# Mutating a minibinder at the helical face of HPr

The target was an HPr family phosphocarrier protein from Gammaproteobacteria, a small protein of the kind that relays phosphoryl groups in bacterial sugar uptake.

Target sequence: MQEASVTIINKLGLHARAAGKLVETTSQFSCDITIEKEGRNVDGKSIMAMMMLAAGKGTEILVKTNGEDEEAAITAILALINNRFDEDE

Starting 65-residue minibinder: GPPVYSEDQLDAYMDKIVEVLRSMEGREFDPKEFKRLVGLTKDQLIAVARFNPEFAPIVKILLAN

Backbone model:
Amino acid sequence: MQEASVTIINKLGLHARAAGKLVETTSQFSCDITIEKEGRNVDGKSIMAMMMLAAGKGTEILVKTNGEDEEAAITAILALINNRFDEDE
Amino acid sequence: GPPVYSEDQLDAYMDKIVEVLRSMEGREFDPKEFKRLVGLTKDQLIAVARFNPEFAPIVKILLAN
Repeated sequence: MQEASVTIINKLGLHARAAGKLVETTSQFSCDITIEKEGRNVDGKSIMAMMMLAAGKGTEILVKTNGEDEEAAITAILALINNRFDEDE
Repeated sequence: GPPVYSEDQLDAYMDKIVEVLRSMEGREFDPKEFKRLVGLTKDQLIAVARFNPEFAPIVKILLAN
């Protein structure tokens, strides 16, 4: 199992477009993926669940991956988040 | 022809649905109030469900009430 803490840095946070890009990434992996914010755990492969977190800019989240491709998954997820979900701001 | 919505518009509709859902957490769920607060047209809701199938179940609730 892999775990990493990361801060949301894009202006709009985990809004529909960002959550959609995240699911595009997480769905490429077979491992279980969980996103945690303030003790609330959600399925990292569900756009609705991630949007319900309302993780805005400056929010710290915990990314958890568990399975055969867990290392590749967490690496890709952190890269996307640290690149502001490919948004200009 | 059927209406065509941009990805930006569809993103905004999905954001609205989730915003209303979050505002109703902790209360007894009222589907008619949910539909009223969301305020999207039938065509907008259908387009959302086609754009992102994960929204199809919630759209079905909105269309049914």

The site on the target comprised helical A16 and R17, a second helical stretch bearing I47, M48, A49, M51, M52 and L53, loop residues H15, K45, S46 and A54, and R40 on a strand. The binder faced it mainly with helices 1 and 4. All structures and outcomes here were computed, and none was measured experimentally. Each variant was made from, and compared with, the best design up to that point, called the parent sequence.

## Helices 1 and 4 across the site

R22→Y/E54→A/F55→Y/I58→M was predicted to weaken affinity greatly. In the parent, R22 on helix 1 hydrogen-bonded to the backbone of target M52 and lay against M52 and A54. On helix 4, E54 hydrogen-bonded to target S46 and the backbone of I47 and M48, F55 covered I47, M48 and M51, and I58 rested on M48. The variant could not be placed reliably. Alanine cannot make the glutamate's hydrogen bonds, but no one mutation could be blamed.

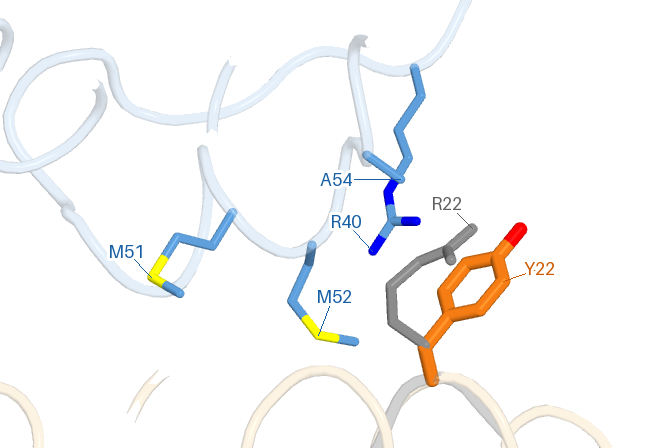
R22→Y near target M51, M52 and A54, with the variant laid onto the parent's pose; close-ups show old side chains in gray, new ones in orange and target residues in blue. Each close-up shows one of several predicted models, with close polar atoms joined by dashes; the text counts only contacts that most of the models share.

What D11→F/L21→E/N52→D/F55→I did to modelled binding was reduce it. On helix 1, D11 had formed a salt bridge with target R17 beside A16, and L21 had touched M52. The binder's loop residue N52 had met I47. With no dependable pose for the variant, the loss could not be divided among these changes and the smaller side chain at 55.

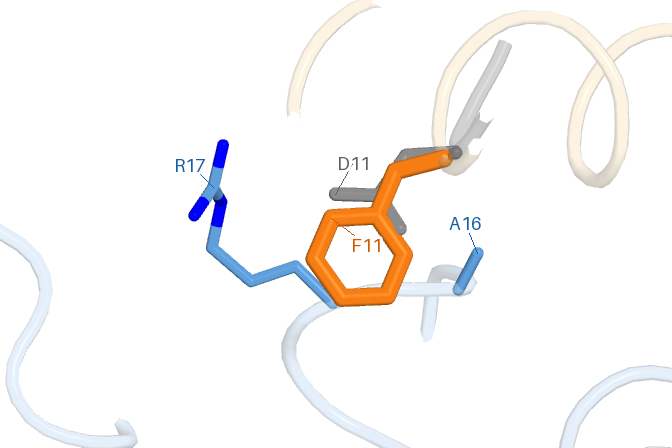
D11→F beside target A16 and R17.

In silico, D15→E on helix 1 left affinity about the same. Glutamate kept the aspartate's contact with target A16, including the backbone hydrogen bond, and also reached H15 and M51. Elsewhere, binder D11 lost its packing against R17, M14 against A16, and F55 against I47, so gains and losses may have cancelled.

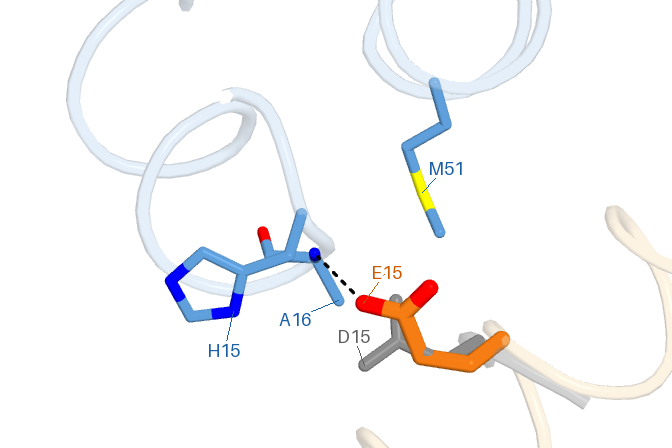
D15→E with target H15, A16 and M51.

M14→A/D15→G/R22→K/I58→V was probably a much worse binder, by prediction, and its position on the target was uncertain. Every mutation shortened an interface side chain: M14 and D15 at target A16, R22 at M52 and I58 at M48. Glycine also tends to destabilize helices, so the combination may have cost both contact and shape.

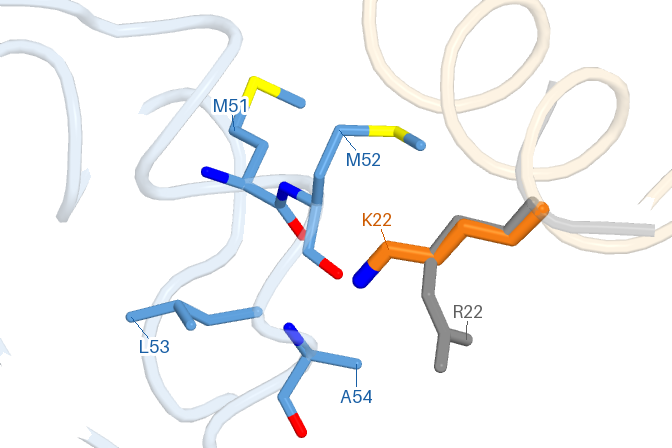
R22→K near target M51, M52, L53 and A54, with the variant laid onto the parent's pose.

## Around target R17 and S46

Carrying D8→H on helix 1, the modelled complex appeared far less stable than the parent's. The aspartate had formed a salt bridge with target R17, and the variant settled into no clear binding mode. Histidine is mostly uncharged at neutral pH, which suggested that negative charge mattered here.

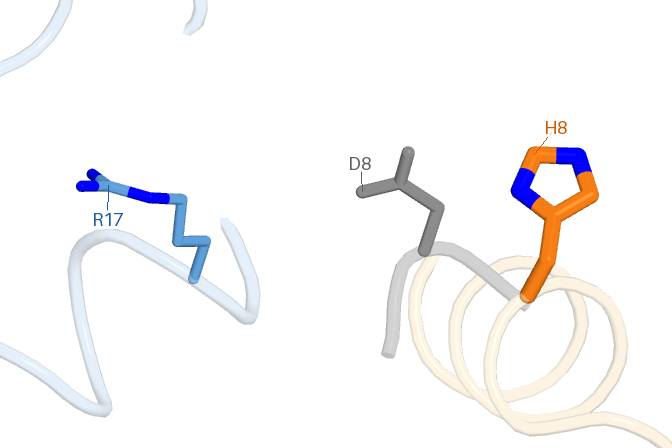
D8→H beside target R17.

The computed outcome of E54→D on helix 4 was a large loss. Glutamate had reached target S46 and the backbone of I47 and M48, at the start of a helix, where exposed amide groups suit a carboxylate. Aspartate keeps the charge but is one methylene shorter. No trustworthy pose remained, so I inferred that reach mattered and charge alone was insufficient.

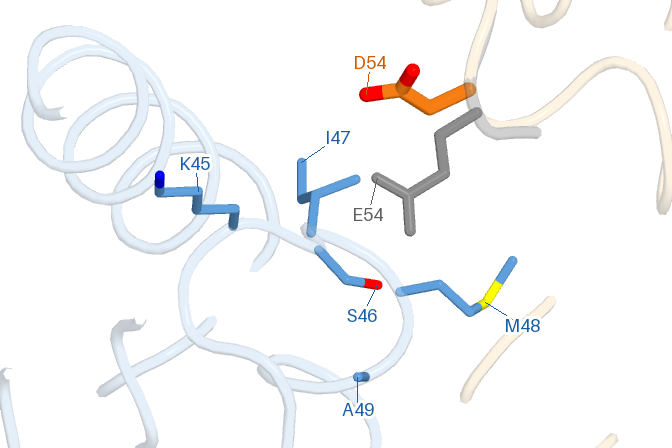
E54→D near target S46, I47 and M48, with the variant laid onto the parent's pose.

D11→V/N52→D/E54→K/I58→V was expected to weaken affinity sharply. Lysine reversed the charge facing target S46 and could not accept the backbone hydrogen bonds. That was a plausible cause, but the residues facing R17, I47 and M48 changed too, and the model offered no firm placement to inspect.

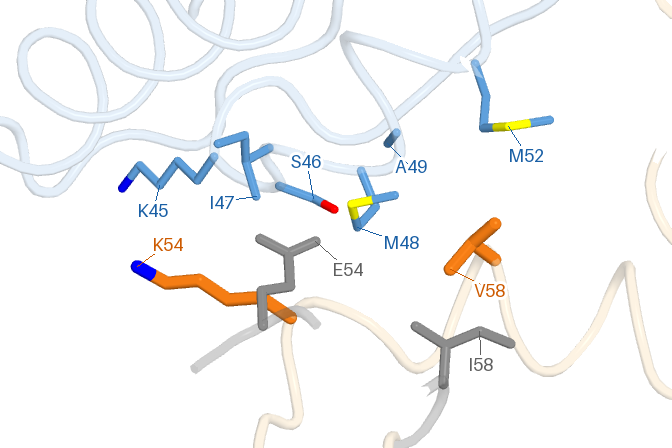
E54→K and I58→V near target K45, S46, I47, M48 and M52.

## The binder's periphery and the M52 edge

Y13→R/T41→S/Q44→E/P53→R improved predicted binding greatly and became the parent sequence. These positions lay in helix 1, a loop, helix 3 and helix 4, respectively, and none touched the target consistently before or after, so the contacts did not explain the gain. An effect on the binder's own fold was possible, for instance from replacing the proline next to E54, but no mutation was tested separately.

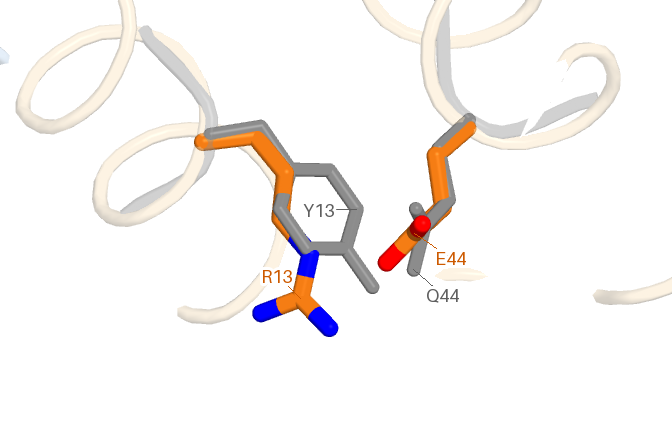
Y13→R and Q44→E, with no target residue close enough to be drawn.

In silico, L21→K on helix 1 raised affinity, and it was carried forward. Both side chains lay against target M52. Lysine can offer its hydrocarbon stem to a methionine while leaving its charge in water, which might suit this spot, although the unchanged contact gave no clear reason for the gain.

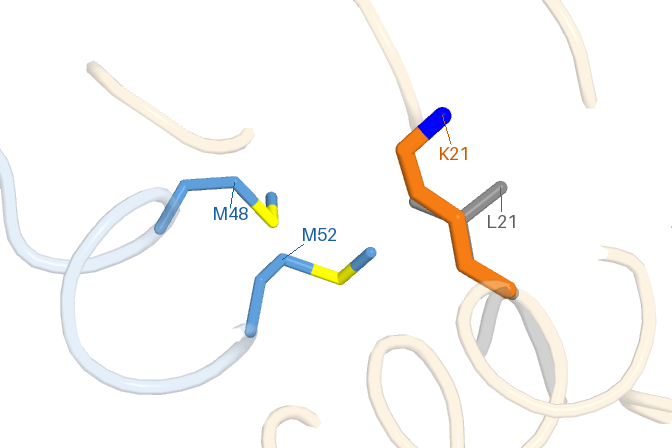
L21→K with target M48 and M52.

## Helix 4 over target I47 and M48

E54→W was modelled as probably a much worse binder. The tryptophan kept contact with target I47 but lost the hydrogen bonds to S46 and the backbone, instead meeting V23, E24 and S27 and hydrogen-bonding to E24. The pose shifted: binder R53 paired with E24, R22 moved its hydrogen bond from M52 to M51, D15 lost its packing against A16, and F55 left M48. The new contacts apparently could not replace the glutamate's.

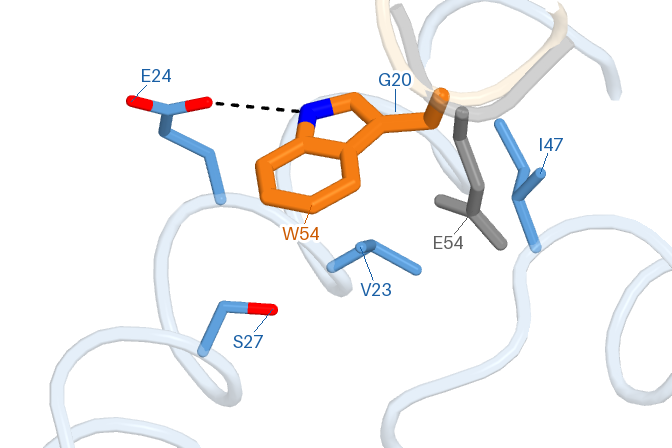
E54→W with target V23, E24, S27 and I47, with the parent laid onto the variant's pose.

With F55→L, the computed complex appeared far less stable. The ring had spanned target I47, M48 and M51, whereas leucine only grazed I47, and binder I58 also lost M48. Being hydrophobic was not enough, presumably because this patch needed the breadth of the ring.

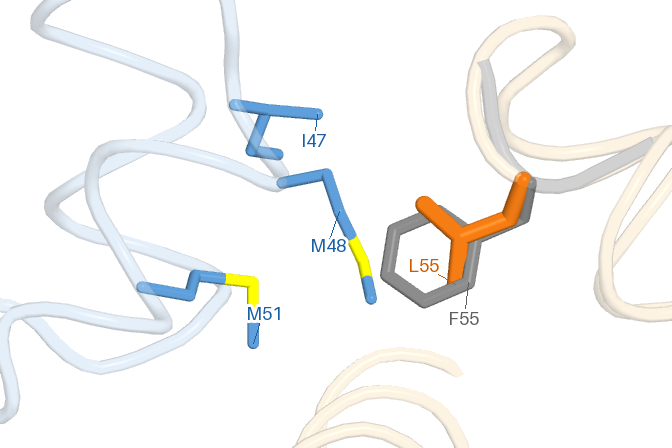
F55→L with target I47, M48 and M51.

## Helix 1 and its partners from A16 to R40

The predicted outcome of D11→L was an improvement, and it joined the parent sequence. Leucine stayed against target A16 and R17 but gave up the salt bridge, while binder F55 lost contact with I47. A nonpolar side chain may suit the alanine and the arginine's stem better, particularly with D8 still available to pair with the charge.

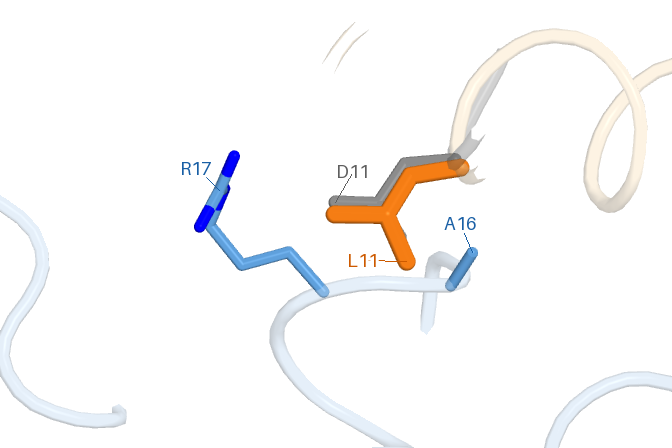
D11→L with target A16 and R17.

M14→E was predicted to weaken affinity. Methionine had rested on target A16, while glutamate only brushed A16 and M51. The likely cost was lost packing, together with a charge placed beside nonpolar side chains.

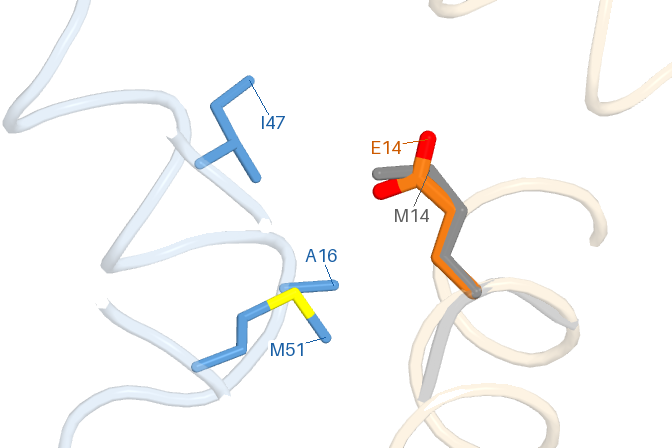
M14→E with target A16, I47 and M51.

D8→L/D15→W/N52→F/E54→L reduced modelled binding greatly and left the pose unresolved. It removed the carboxylates serving target R17, the A16 backbone and the S46 region, and put a ring where N52 had only skimmed I47. The result fitted the earlier single mutations at 8 and 54 without isolating either.

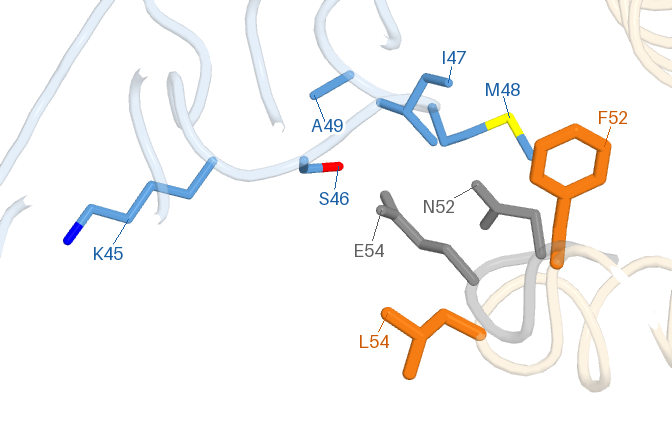
E54→L and N52→F near target S46, I47 and M48, with the variant laid onto the parent's pose.

In silico, E25→R, in the loop after helix 1, hardly altered affinity. Glutamate had touched target M52 and formed a salt bridge with R40. Arginine brought a like charge close to R40 but hydrogen-bonded to the M52 backbone, a bond that binder R22 lost. The salt bridge therefore seemed dispensable, and the variant was not retained.

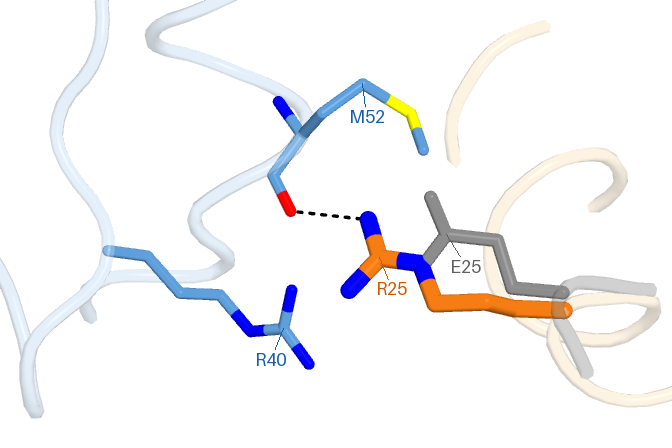
E25→R with target R40 and M52.

D8→E was probably a neutral change by computation, and aspartate stayed. The salt bridge with target R17 dwindled to a marginal contact. Set beside the histidine result, this suggested that a nearby negative charge counted for more than exact pairing, although the two variants had different parents.

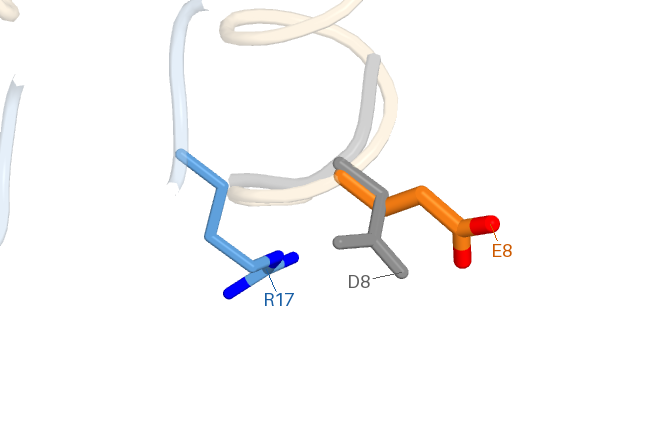
D8→E beside target R17.

Carrying D8→Y/L11→F/M14→F/I58→V, the predicted complex appeared far less stable. Y8 made no lasting contact with the target. F11 still lay against A16 and R17, F14 kept A16 and added I47, V58 kept M48, and binder K21 gained M48. Losing the acid at 8 was a reasonable suspect, though the other mutations could have contributed.

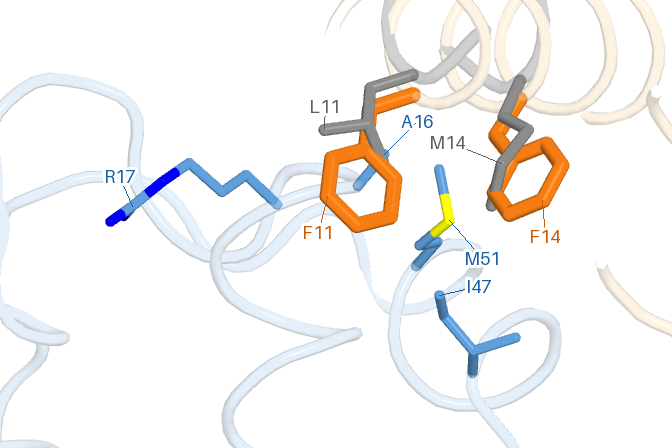
M14→F and L11→F with target A16, R17, I47 and M51.

## The resulting complex

The best design carried D11→L/Y13→R/L21→K/T41→S/Q44→E/P53→R. It was predicted to bind far better than the starting design, with a confidently modelled interface in which binder E7 also paired with target R17.

Final sequence: GPPVYSEDQLLARMDKIVEVKRSMEGREFDPKEFKRLVGLSKDELIAVARFNREFAPIVKILLAN

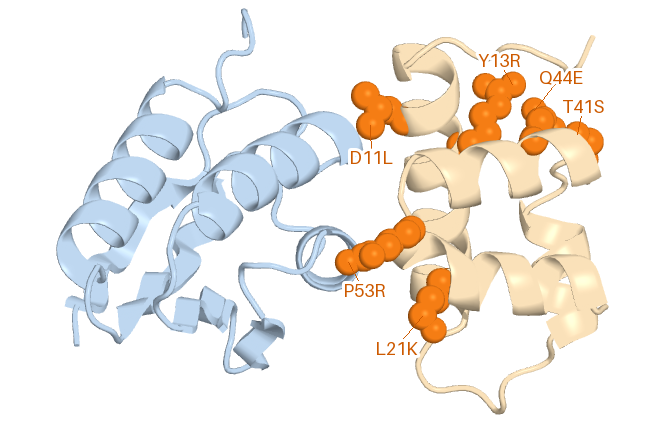
The whole final complex, with the target in pale blue, the binder in pale orange and side chains that differ from the start as orange spheres.

## What this target wants from a binder

The predictions favored a nonpolar centre held by well-placed acids. On helix 4, they favored glutamate at 54, long enough to reach target S46 and the backbone of I47 and M48, and phenylalanine at 55 over M48 and M51. On helix 1, they favored an acid at 8 near target R17, leucine at 11 against A16 and R17, and methionine at 14 against A16. Either acid served at 15, hydrogen-bonding to the A16 backbone.

Along the target's methionines, lysine was preferred to leucine at binder position 21, and 25 tolerated either charge. Binder V18, R22 and I58 also made contact there, but none was mutated alone. R13, S41, E44 and R53 were favored as a set, despite making no persistent contact in the final complex.

The predictions argued against shortening or enlarging E54, trimming F55 to leucine, placing an acid at 14 or removing the charge at 8. They also gave no reason to keep every salt bridge: the one at 25 could be lost at no evident cost, and the one at 11 was better exchanged for nonpolar contact.